User: How does a nanobody grip a surface where greasy side chains lie beside acidic ones, so that covering the first risks stripping water from the second? The target is a putative bacterial endonuclease.

Target sequence: MEKYYVYLLVSLMDNSWYIGYTSNLDERIIQHNSGRTITTSKKMPWEILYYEVSFTKQDAIAREKYLKSGMGRRYLKNRLKNQLDF

Starting nanobody: QVQLQESGGGLVQAGGSLRLSCAASGGNVFSGTVAWFRQAPGKAREFAAGIFRYRGRIDYEDSVKGRFTISRDNAKNTMYLQMNSLKPEDTAVYYCAARPSARGPNGPKYAGKTYWGKGTQVTVSS

Co-folded model of the target and the binder:
């Protein structure tokens, strides 16, 4: 069963957020921290704060869209209030 | 109050080595992600090396790979950057940065925030 990750990164440089989705989370984090991604290279390095797993691409895309919205951002702030107990 | 302080900068000839240190006071902030940044004259501050909380991954900017080594010593509450085979283009102010790990109910009050040192100058002459 293929997994799709919807993830939240925080910039170590300025604490800004980046939300995306991928089928390979480890590779995508490396890519964001390689300087080869134009949208994220100026604020590298990026650290993962949160991810969710979906088993369909369409659910991941819908979830990414929601989490990028103002309501989704508020949801994440509340959920991650304690910076994710591990 | 947490403070980070770099040391070990200075003037060195090309091909030489320096070891930078970053000591923390006012709390243990090196438990999570730690990094070194550098800012050359007239340029933006850029990432050089880091140890990331996620999977313990260590990453370097391409121009310093094989020459720089980041490390930390939790017992001394200190992190380091060993810089070998220095080149004139390595001339910059070097900053340490740390983003502490979150912990349970007694977790550090510093979670969710990046702490920065004041910087130390490294100058590499040709």
């Amino acid at each position: 069963m293929e997994k799709y990750y919807v993830y939240l990164l925080v910039s170590l440089m300025d604490n800004s957020w980046y939300i995306g989705y991928t089928s390979n989370l480890d590779e995508r984090i490396i890519q964001h921290n390689s300087g080869r991604t134009i949208t994220t290279s100026k604020k590298m390095p990026w650290e993962i704060l949160y991810y969710e797993v979906s088993f369909t691409k369409q659910d991941a895309i819908a979830r990414e869209k929601y989490l990028k919205s103002g309501m989704g951002r508020r949801y994440l702030k509340n959920r991650l209030k304690n910076q994710l107990d591990f | 109050q947490v403070q980070l302080q770099e040391s070990g900068g200075g003037l060195v000839q090309a091909g030489g080595s320096l070891r930078l240190s970053c000591a923390a006071s006012g709390g243990n902030v090196f438990s999570g992600t730690v990094a070194w940044f550098r800012q050359a004259p007239g340029k933006a501050r850029e990432f050089a090396a880091g140890i990331f909380r996620y999977r313990g991954r260590i990453d370097y900017e391409d121009s310093v790979k094989g020459r720089f080594t980041i490390s930390r010593d939790n017992a001394k509450n200190t992190m380091y950057l060993q810089m070998n085979s220095l080149k004139p283009e390595d001339t910059a102010v070097y900053y340490c940065a740390a983003r502490p790990s979150a912990r349970g109910p007694n977790g550090p009050k510093y979670a969710g925030k990046t702490y920065w040192g004041k910087g130390t100058q490294v100058t590499v002459s040709s």

Reply: It needs nonpolar contact alongside well-placed polar partners. All structures and outcomes here are computed, with none measured experimentally. Numbering runs sequentially along each chain, without an antibody scheme.

Initially, the binder's framework residues Phe37, Phe47 and Trp116 cover target Leu12, Met13, Met44 and Pro45. Among its binding loops, CDR1 meets target Leu12 and Glu47, CDR2 reaches the helix bearing Asp26, and CDR3 lies near Val10 and Asn15.

User: What does Tyr54Arg + Lys113Leu do to the binder?

Reply: Tyr54 hydrogen-bonds to target Asp26 and rests against Ile29 and Ile48; Lys113 grazes target Asn15. The variant is a large predicted loss against the starting design, our baseline. No reliable binding arrangement emerges, so contacts cannot explain it.

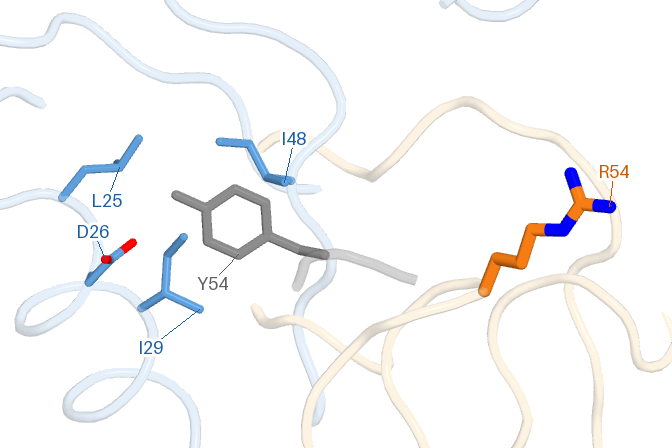
Tyr54Arg overlaid on the baseline pose, with the old side chain gray, the new orange, and target Leu25, Asp26, Ile29 and Ile48 blue. Each close-up shows one of several predicted models, with close polar atoms joined by dashes; the text goes by what most predictions agree on, which may be fewer bonds.

User: And Arg57Glu + Asp59Ser + Arg99Ser?

Reply: Arg57 touches target Ile30, Asp59 skims target Asn33, and Arg99 contacts target Val10, Leu12 and Asn15. This comes out behind in the prediction. The binder shifts, and Ser99 retains only Leu12, suggesting that serine is too short to span this patch.

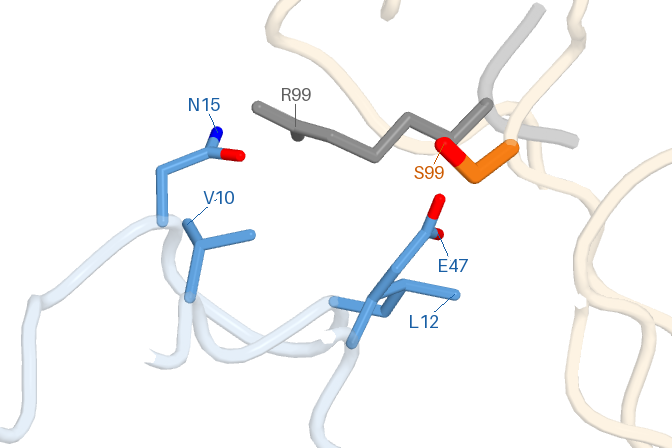
Arg99Ser beside target Val10, Leu12, Asn15 and Glu47.

User: What about Arg53Ser + Thr114Ser?

Reply: Arg53 forms a salt bridge with target Glu47 and bonds to Ile48's backbone; Thr114 leans on target Leu12 and bonds to its backbone. The pair is computed to be unfavorable. Both serines make hydrogen bonds, but binder positions 33 and 114 lose their packing against Leu12, which may be the cost.

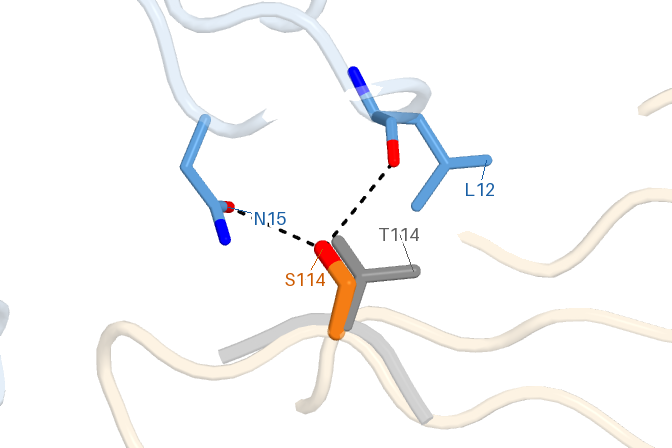
Thr114Ser with target Leu12 and Asn15.

User: How does Thr33His + Arg57Tyr fare?

Reply: Thr33 touches target Leu12 and hydrogen-bonds to Glu47, while Arg57 meets target Ile30. These swaps are predicted to be severely damaging. The binder's placement becomes uncertain; perhaps a ring cannot fit where threonine sits.

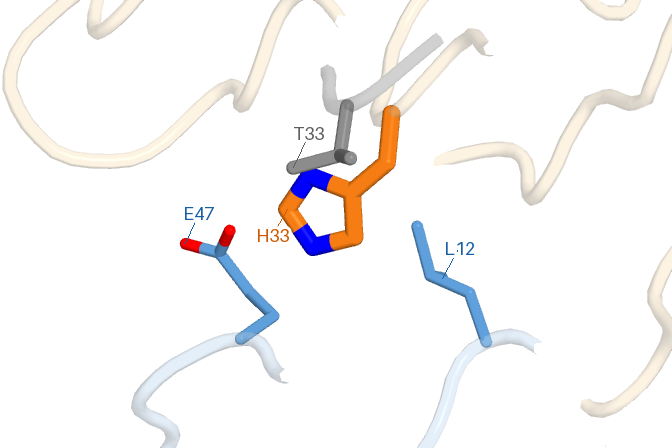
Thr33His near target Leu12 and Glu47.

User: What happens with Tyr54Met + Gly112Asn?

Reply: Tyr54 links target Asp26, Ile29 and Ile48, whereas Gly112 only brushes target Asn15 and Gln83. This is a poorer predicted binder. Asn112 engages target Gln83 and Leu84, but Met54 keeps only Ile48. Losing the ring and its hydrogen bond probably outweighs the additions.

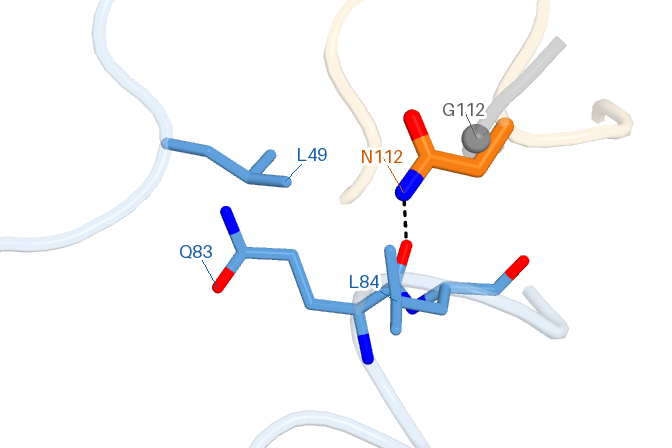
Gly112Asn beside target Leu49, Gln83 and Leu84.

User: And Thr33Met + Arg57Asn?

Reply: The old residues contact target Leu12 and Glu47 from position 33, and Ile30 from 57. The result is a predicted loss. Met33 touches target Leu12, Pro45 and Glu47 but offers the carboxylate no hydrogen bond, and Asn57 lets go of Ile30. Either could matter.

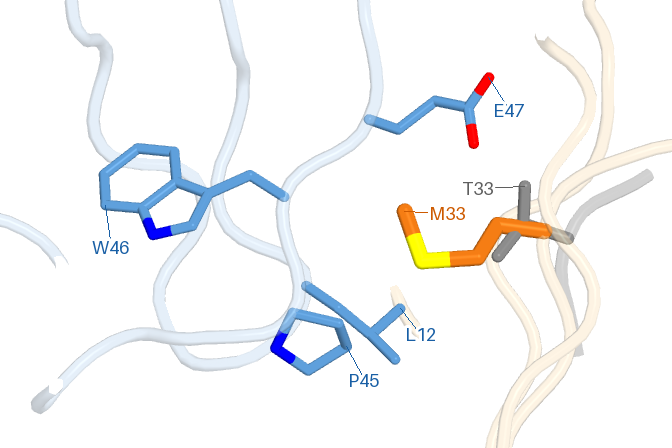
Thr33Met among target Leu12, Pro45, Trp46 and Glu47.

User: How does Arg53Trp + Gly112Leu compare?

Reply: Arg53 pairs with target Glu47 and the Ile48 backbone, and Gly112 sits just within reach of target Asn15 and Gln83. The variant comes out far behind in the prediction. It has no dependable placement, so crowding by the two bulky side chains is only a guess.

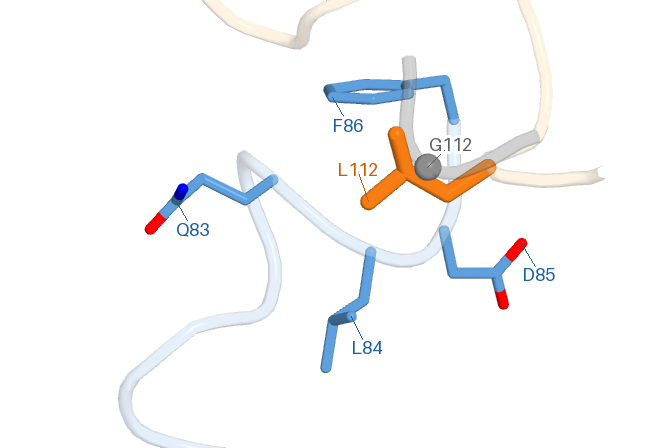
Gly112Leu near target Gln83, Leu84, Asp85 and Phe86.

User: What of Thr33Asn + Arg57Val + Ala102Tyr?

Reply: Thr33 bridges target Leu12 and Glu47, Arg57 meets target Ile30, and Ala102 lightly touches target Asn82, Gln83 and Phe86. The combination is computed to be unfavorable. Asn33 bonds to target Glu47 but misses Leu12, while Val57 and Tyr102 find no lasting partner. Threonine may suit its site by supplying both a hydroxyl and a methyl group.

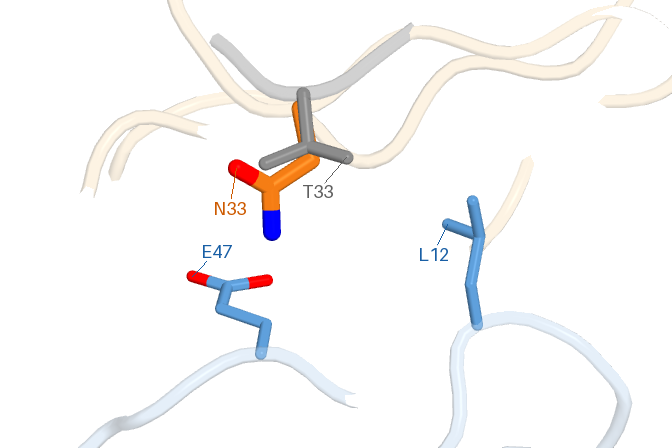
Thr33Asn with target Leu12 and Glu47.

User: What does Arg53Ala + Arg103Tyr + Thr114Leu do?

Reply: Arg53 holds target Glu47 and Ile48, Arg103 has no regular partner, and Thr114 rests on target Leu12. The swaps are predicted to be tolerated, with about no change, so the baseline stays. Ala53 bonds to Glu47 through its own backbone, Tyr103 skims target Gln83, and Leu114 covers target Leu12, Asp14 and Asn15. The salt bridge seems replaceable, at least when other contacts form.

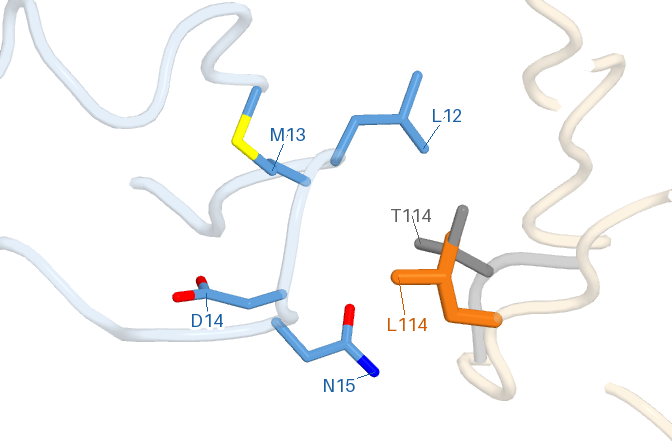
Thr114Leu beside target Leu12, Met13, Asp14 and Asn15.

User: And Thr33Arg + Arg99Asn + Ala102Asp?

Reply: Thr33 and Arg99 share target Leu12 and between them reach Glu47, Val10 and Asn15; Ala102 brushes the target's C-terminal tail. Here the predicted loss is large. No trustworthy arrangement remains to inspect, though disturbing two partners of Leu12 at once is a plausible cause.

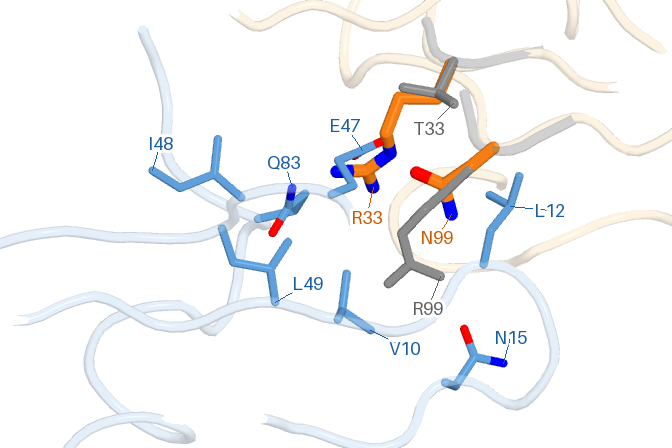
Thr33Arg + Arg99Asn overlaid on the baseline pose, with target Val10, Leu12, Asn15 and Glu47.

User: How about Ala35Trp + Arg57Glu + Arg99Ile?

Reply: Ala35 grazes target Leu12, Arg57 lies against target Ile30, and Arg99 spans target Val10, Leu12 and Asn15. This is a much poorer predicted binder. Its position on the target is unresolved. Tryptophan may overfill alanine's space, but the three swaps cannot be separated.

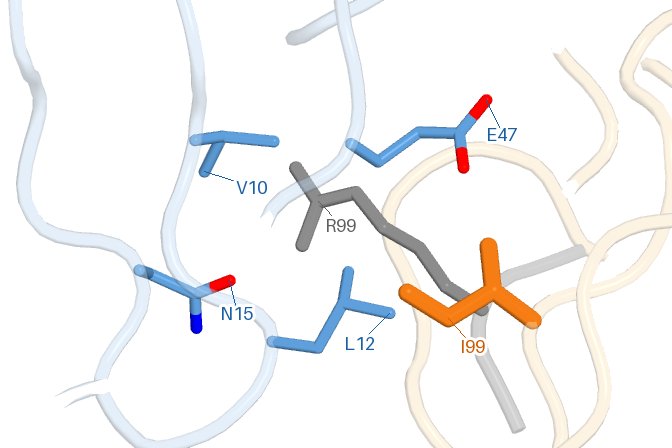
Arg99Ile near target Val10, Leu12, Asn15 and Glu47.

User: What happens with Arg53His + Gly104Ala?

Reply: Arg53 has its salt bridge to target Glu47 and its bond to Ile48's backbone, while Gly104 makes no lasting contact. The pair is a predicted gain and becomes the baseline. His53 only skims Glu47, Ala104 stays unengaged, and binder Arg103 now lies against target Phe86. The swapped residues' contacts do not explain the gain; alanine might restrict CDR3 to a useful shape.

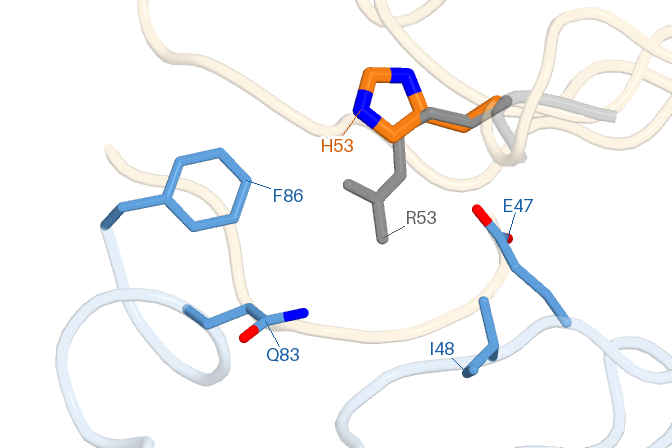
Arg53His with target Glu47, Ile48, Gln83 and Phe86.

User: On that baseline, what does Thr33Ile + Pro100Ile + Lys109Ile do?

Reply: Thr33 still joins target Leu12 and Glu47, and both Pro100 and Lys109 press on target Phe86. The variant is computed to be strongly unfavorable. Ile33 touches Leu12 and Glu47 without a hydrogen bond, and binder positions 100, 103, 109 and 110 all release Phe86. Both the lost bond to the acid and the looser tail probably contribute.

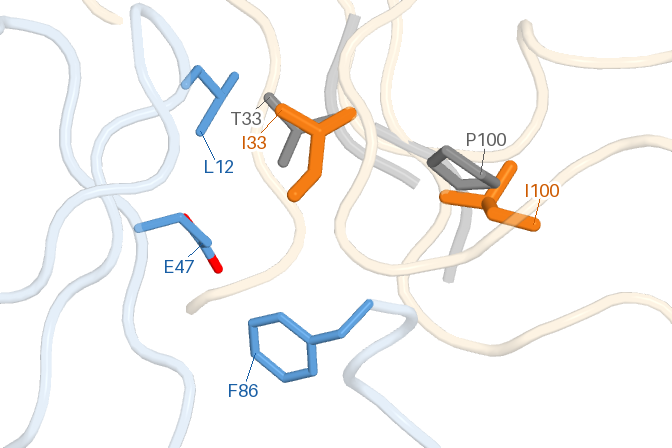
Thr33Ile + Pro100Ile with target Leu12, Glu47 and Phe86.

User: And Gly56Asp + Arg103Gly + Tyr110Phe?

Reply: Gly56 has no steady partner, while Arg103 and Tyr110 both rest on target Phe86. This comes out about level in the prediction and is not carried forward. Phe110 preserves the packing and backbone hydrogen bond to Phe86, so the hydroxyl looks dispensable. Asp56 touches nothing consistently, and binder Ala102 gains a Phe86 contact that may offset what Gly103 gives up.

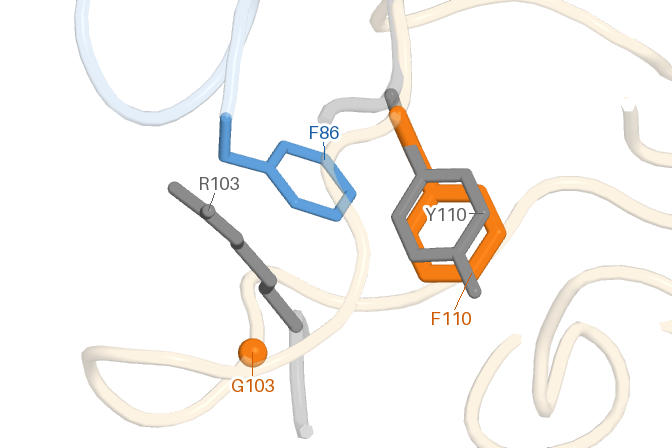
Tyr110Phe + Arg103Gly around target Phe86.

User: What about Ser101Pro + Arg103Lys + Gly112Glu?

Reply: Ser101 grazes target Phe86, Arg103 leans on it, and Gly112 pairs backbone to backbone with target Leu84. These swaps are predicted to be damaging. Glu112 reaches target Asn15, Trp17 and Leu84, but that backbone pairing disappears, and binder positions 100, 103 and 110 stop packing against Phe86. The new contacts apparently do not repay the disturbance along the tail.

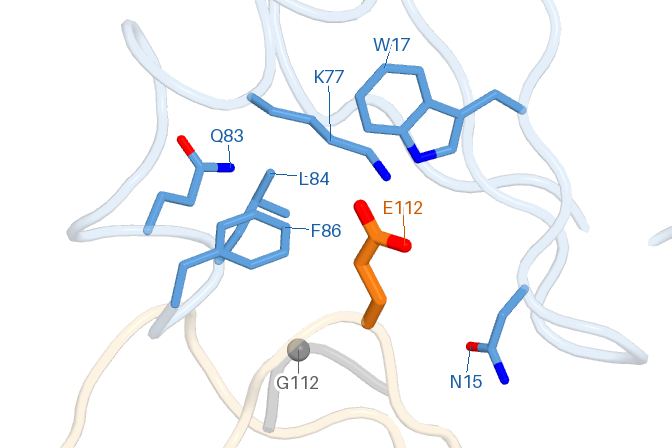
Gly112Glu among target Asn15, Trp17, Leu84 and Phe86.

User: How does Tyr54Trp + Arg99Tyr + Pro100Tyr fare?

Reply: Tyr54 contacts target Asp26, Ile29 and Ile48, Arg99 meets target Val10 and Asn15, and Pro100 sits against target Phe86. The set is predicted to be advantageous and becomes the baseline. Trp54 keeps the Asp26 hydrogen bond and both isoleucine contacts while reaching target Leu25 and Tyr51. Tyr99 covers target Val10, Leu12 and Leu49, and Tyr100 merely brushes target Leu84. Binder Ser101 and Arg103 also gain hydrogen bonds to target Gln83 and Lys81. Broad rings probably suit the two nonpolar patches, although no swap is tested alone.

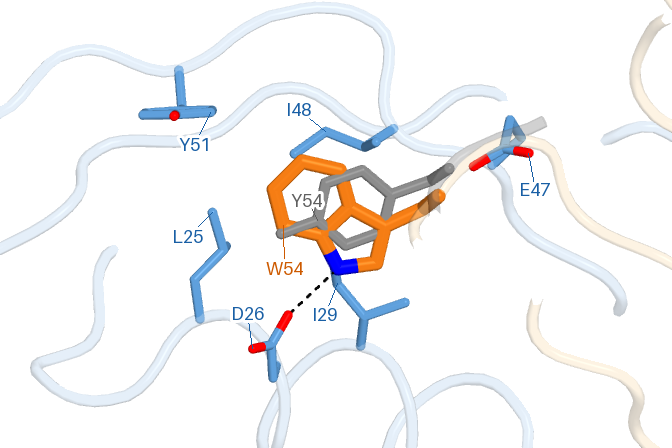
Tyr54Trp among target Leu25, Asp26, Ile29, Ile48 and Tyr51.

User: What does Phe52Gln + Trp54Asn + Lys109Tyr do?

Reply: Phe52 lies on target Pro45 and Glu47, Trp54 fills the patch around target Ile29 and Ile48, and Lys109 now just reaches target Asp85. The prediction puts this variant far behind. The binder shifts: Gln52 moves to target Asn33, Asn54 hardly meets target Asp26, and Tyr109 has no partner. Small amides likely cannot replace the nonpolar surface of two rings.

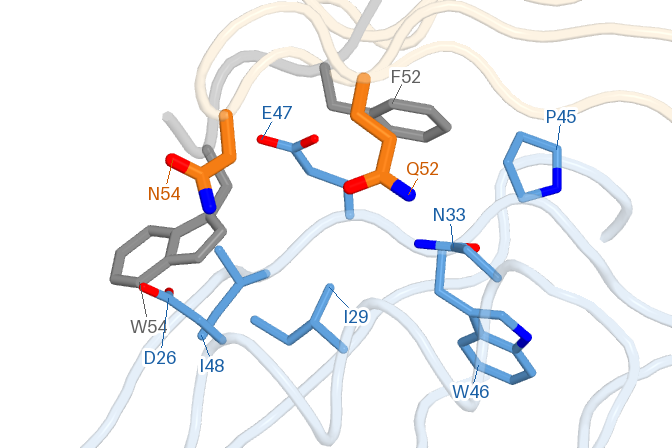
Trp54Asn + Phe52Gln near target Asp26, Ile29, Asn33, Pro45 and Glu47.

User: And Tyr99Arg + Lys109Asp + Ala111Phe?

Reply: Tyr99 covers target Val10, Leu12 and Leu49, Lys109 skims target Asp85, and Ala111 touches target Leu84 while its backbone bonds to Asp85. The outcome is a large predicted loss. Arg99 keeps Val10 and regains target Asn15 but misses both leucines, and Phe111 loses the Asp85 bonds. Either change could hurt, and Asp109, which makes no steady contact, may also repel Asp85.

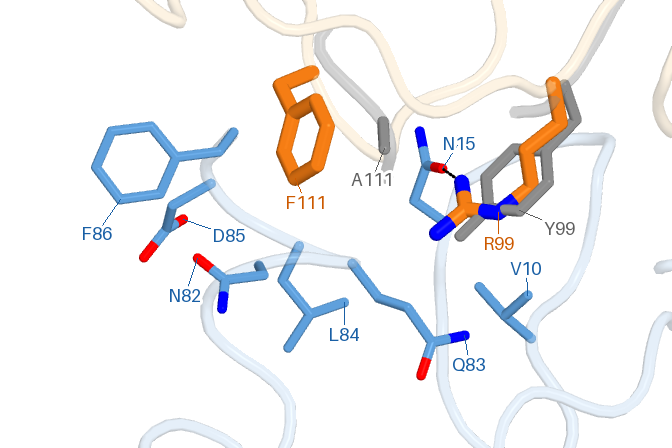
Tyr99Arg + Ala111Phe with target Val10, Asn15, Leu84 and Asp85.

User: Which design is best overall?

Reply: The one carrying Arg53His + Tyr54Trp + Arg99Tyr + Pro100Tyr + Gly104Ala. It is a far better predicted binder than the start, with a confidently modelled interface.

Final sequence: QVQLQESGGGLVQAGGSLRLSCAASGGNVFSGTVAWFRQAPGKAREFAAGIFHWRGRIDYEDSVKGRFTISRDNAKNTMYLQMNSLKPEDTAVYYCAAYYSARAPNGPKYAGKTYWGKGTQVTVSS

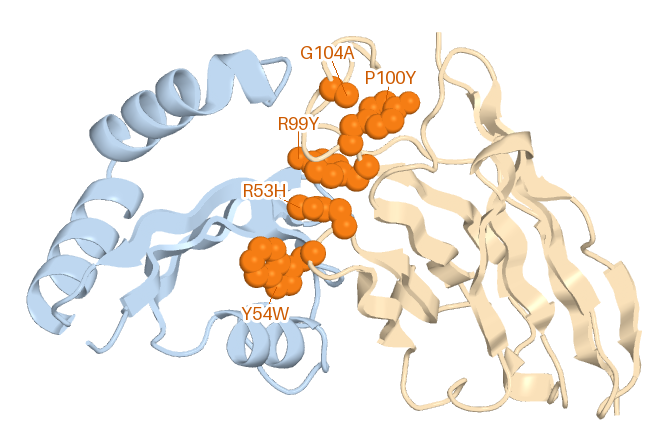
The whole final complex, with the target pale blue, the binder pale orange, and side chains that differ from the start as orange spheres.

User: What does this target want from a binder?

Reply: The predictions favor aromatic cover for its nonpolar patches. Binder position 54 does best with a large ring that also donates a hydrogen bond to target Asp26, and position 99 with a ring spanning target Val10, Leu12 and Leu49. Binder Phe37, Phe47, Phe52 and Trp116 cover target Met13, Met44 and Pro45.

They also favor a compact Thr33 between target Leu12 and Glu47, a side chain at 114 that packs against Leu12, and Arg57 beside target Ile30. Small residues at binder positions 111 and 112 seem to help CDR3 follow the target's tail, where binder Arg103 forms a salt bridge with target Asp85. Position 53 need not be arginine.

Variants that replace Thr33, remove the rings at 52 or 54, shorten 99, or enlarge 35, 111 or 112 all fall behind in the predictions. Since every variant combines swaps, these preferences for single positions remain inferences.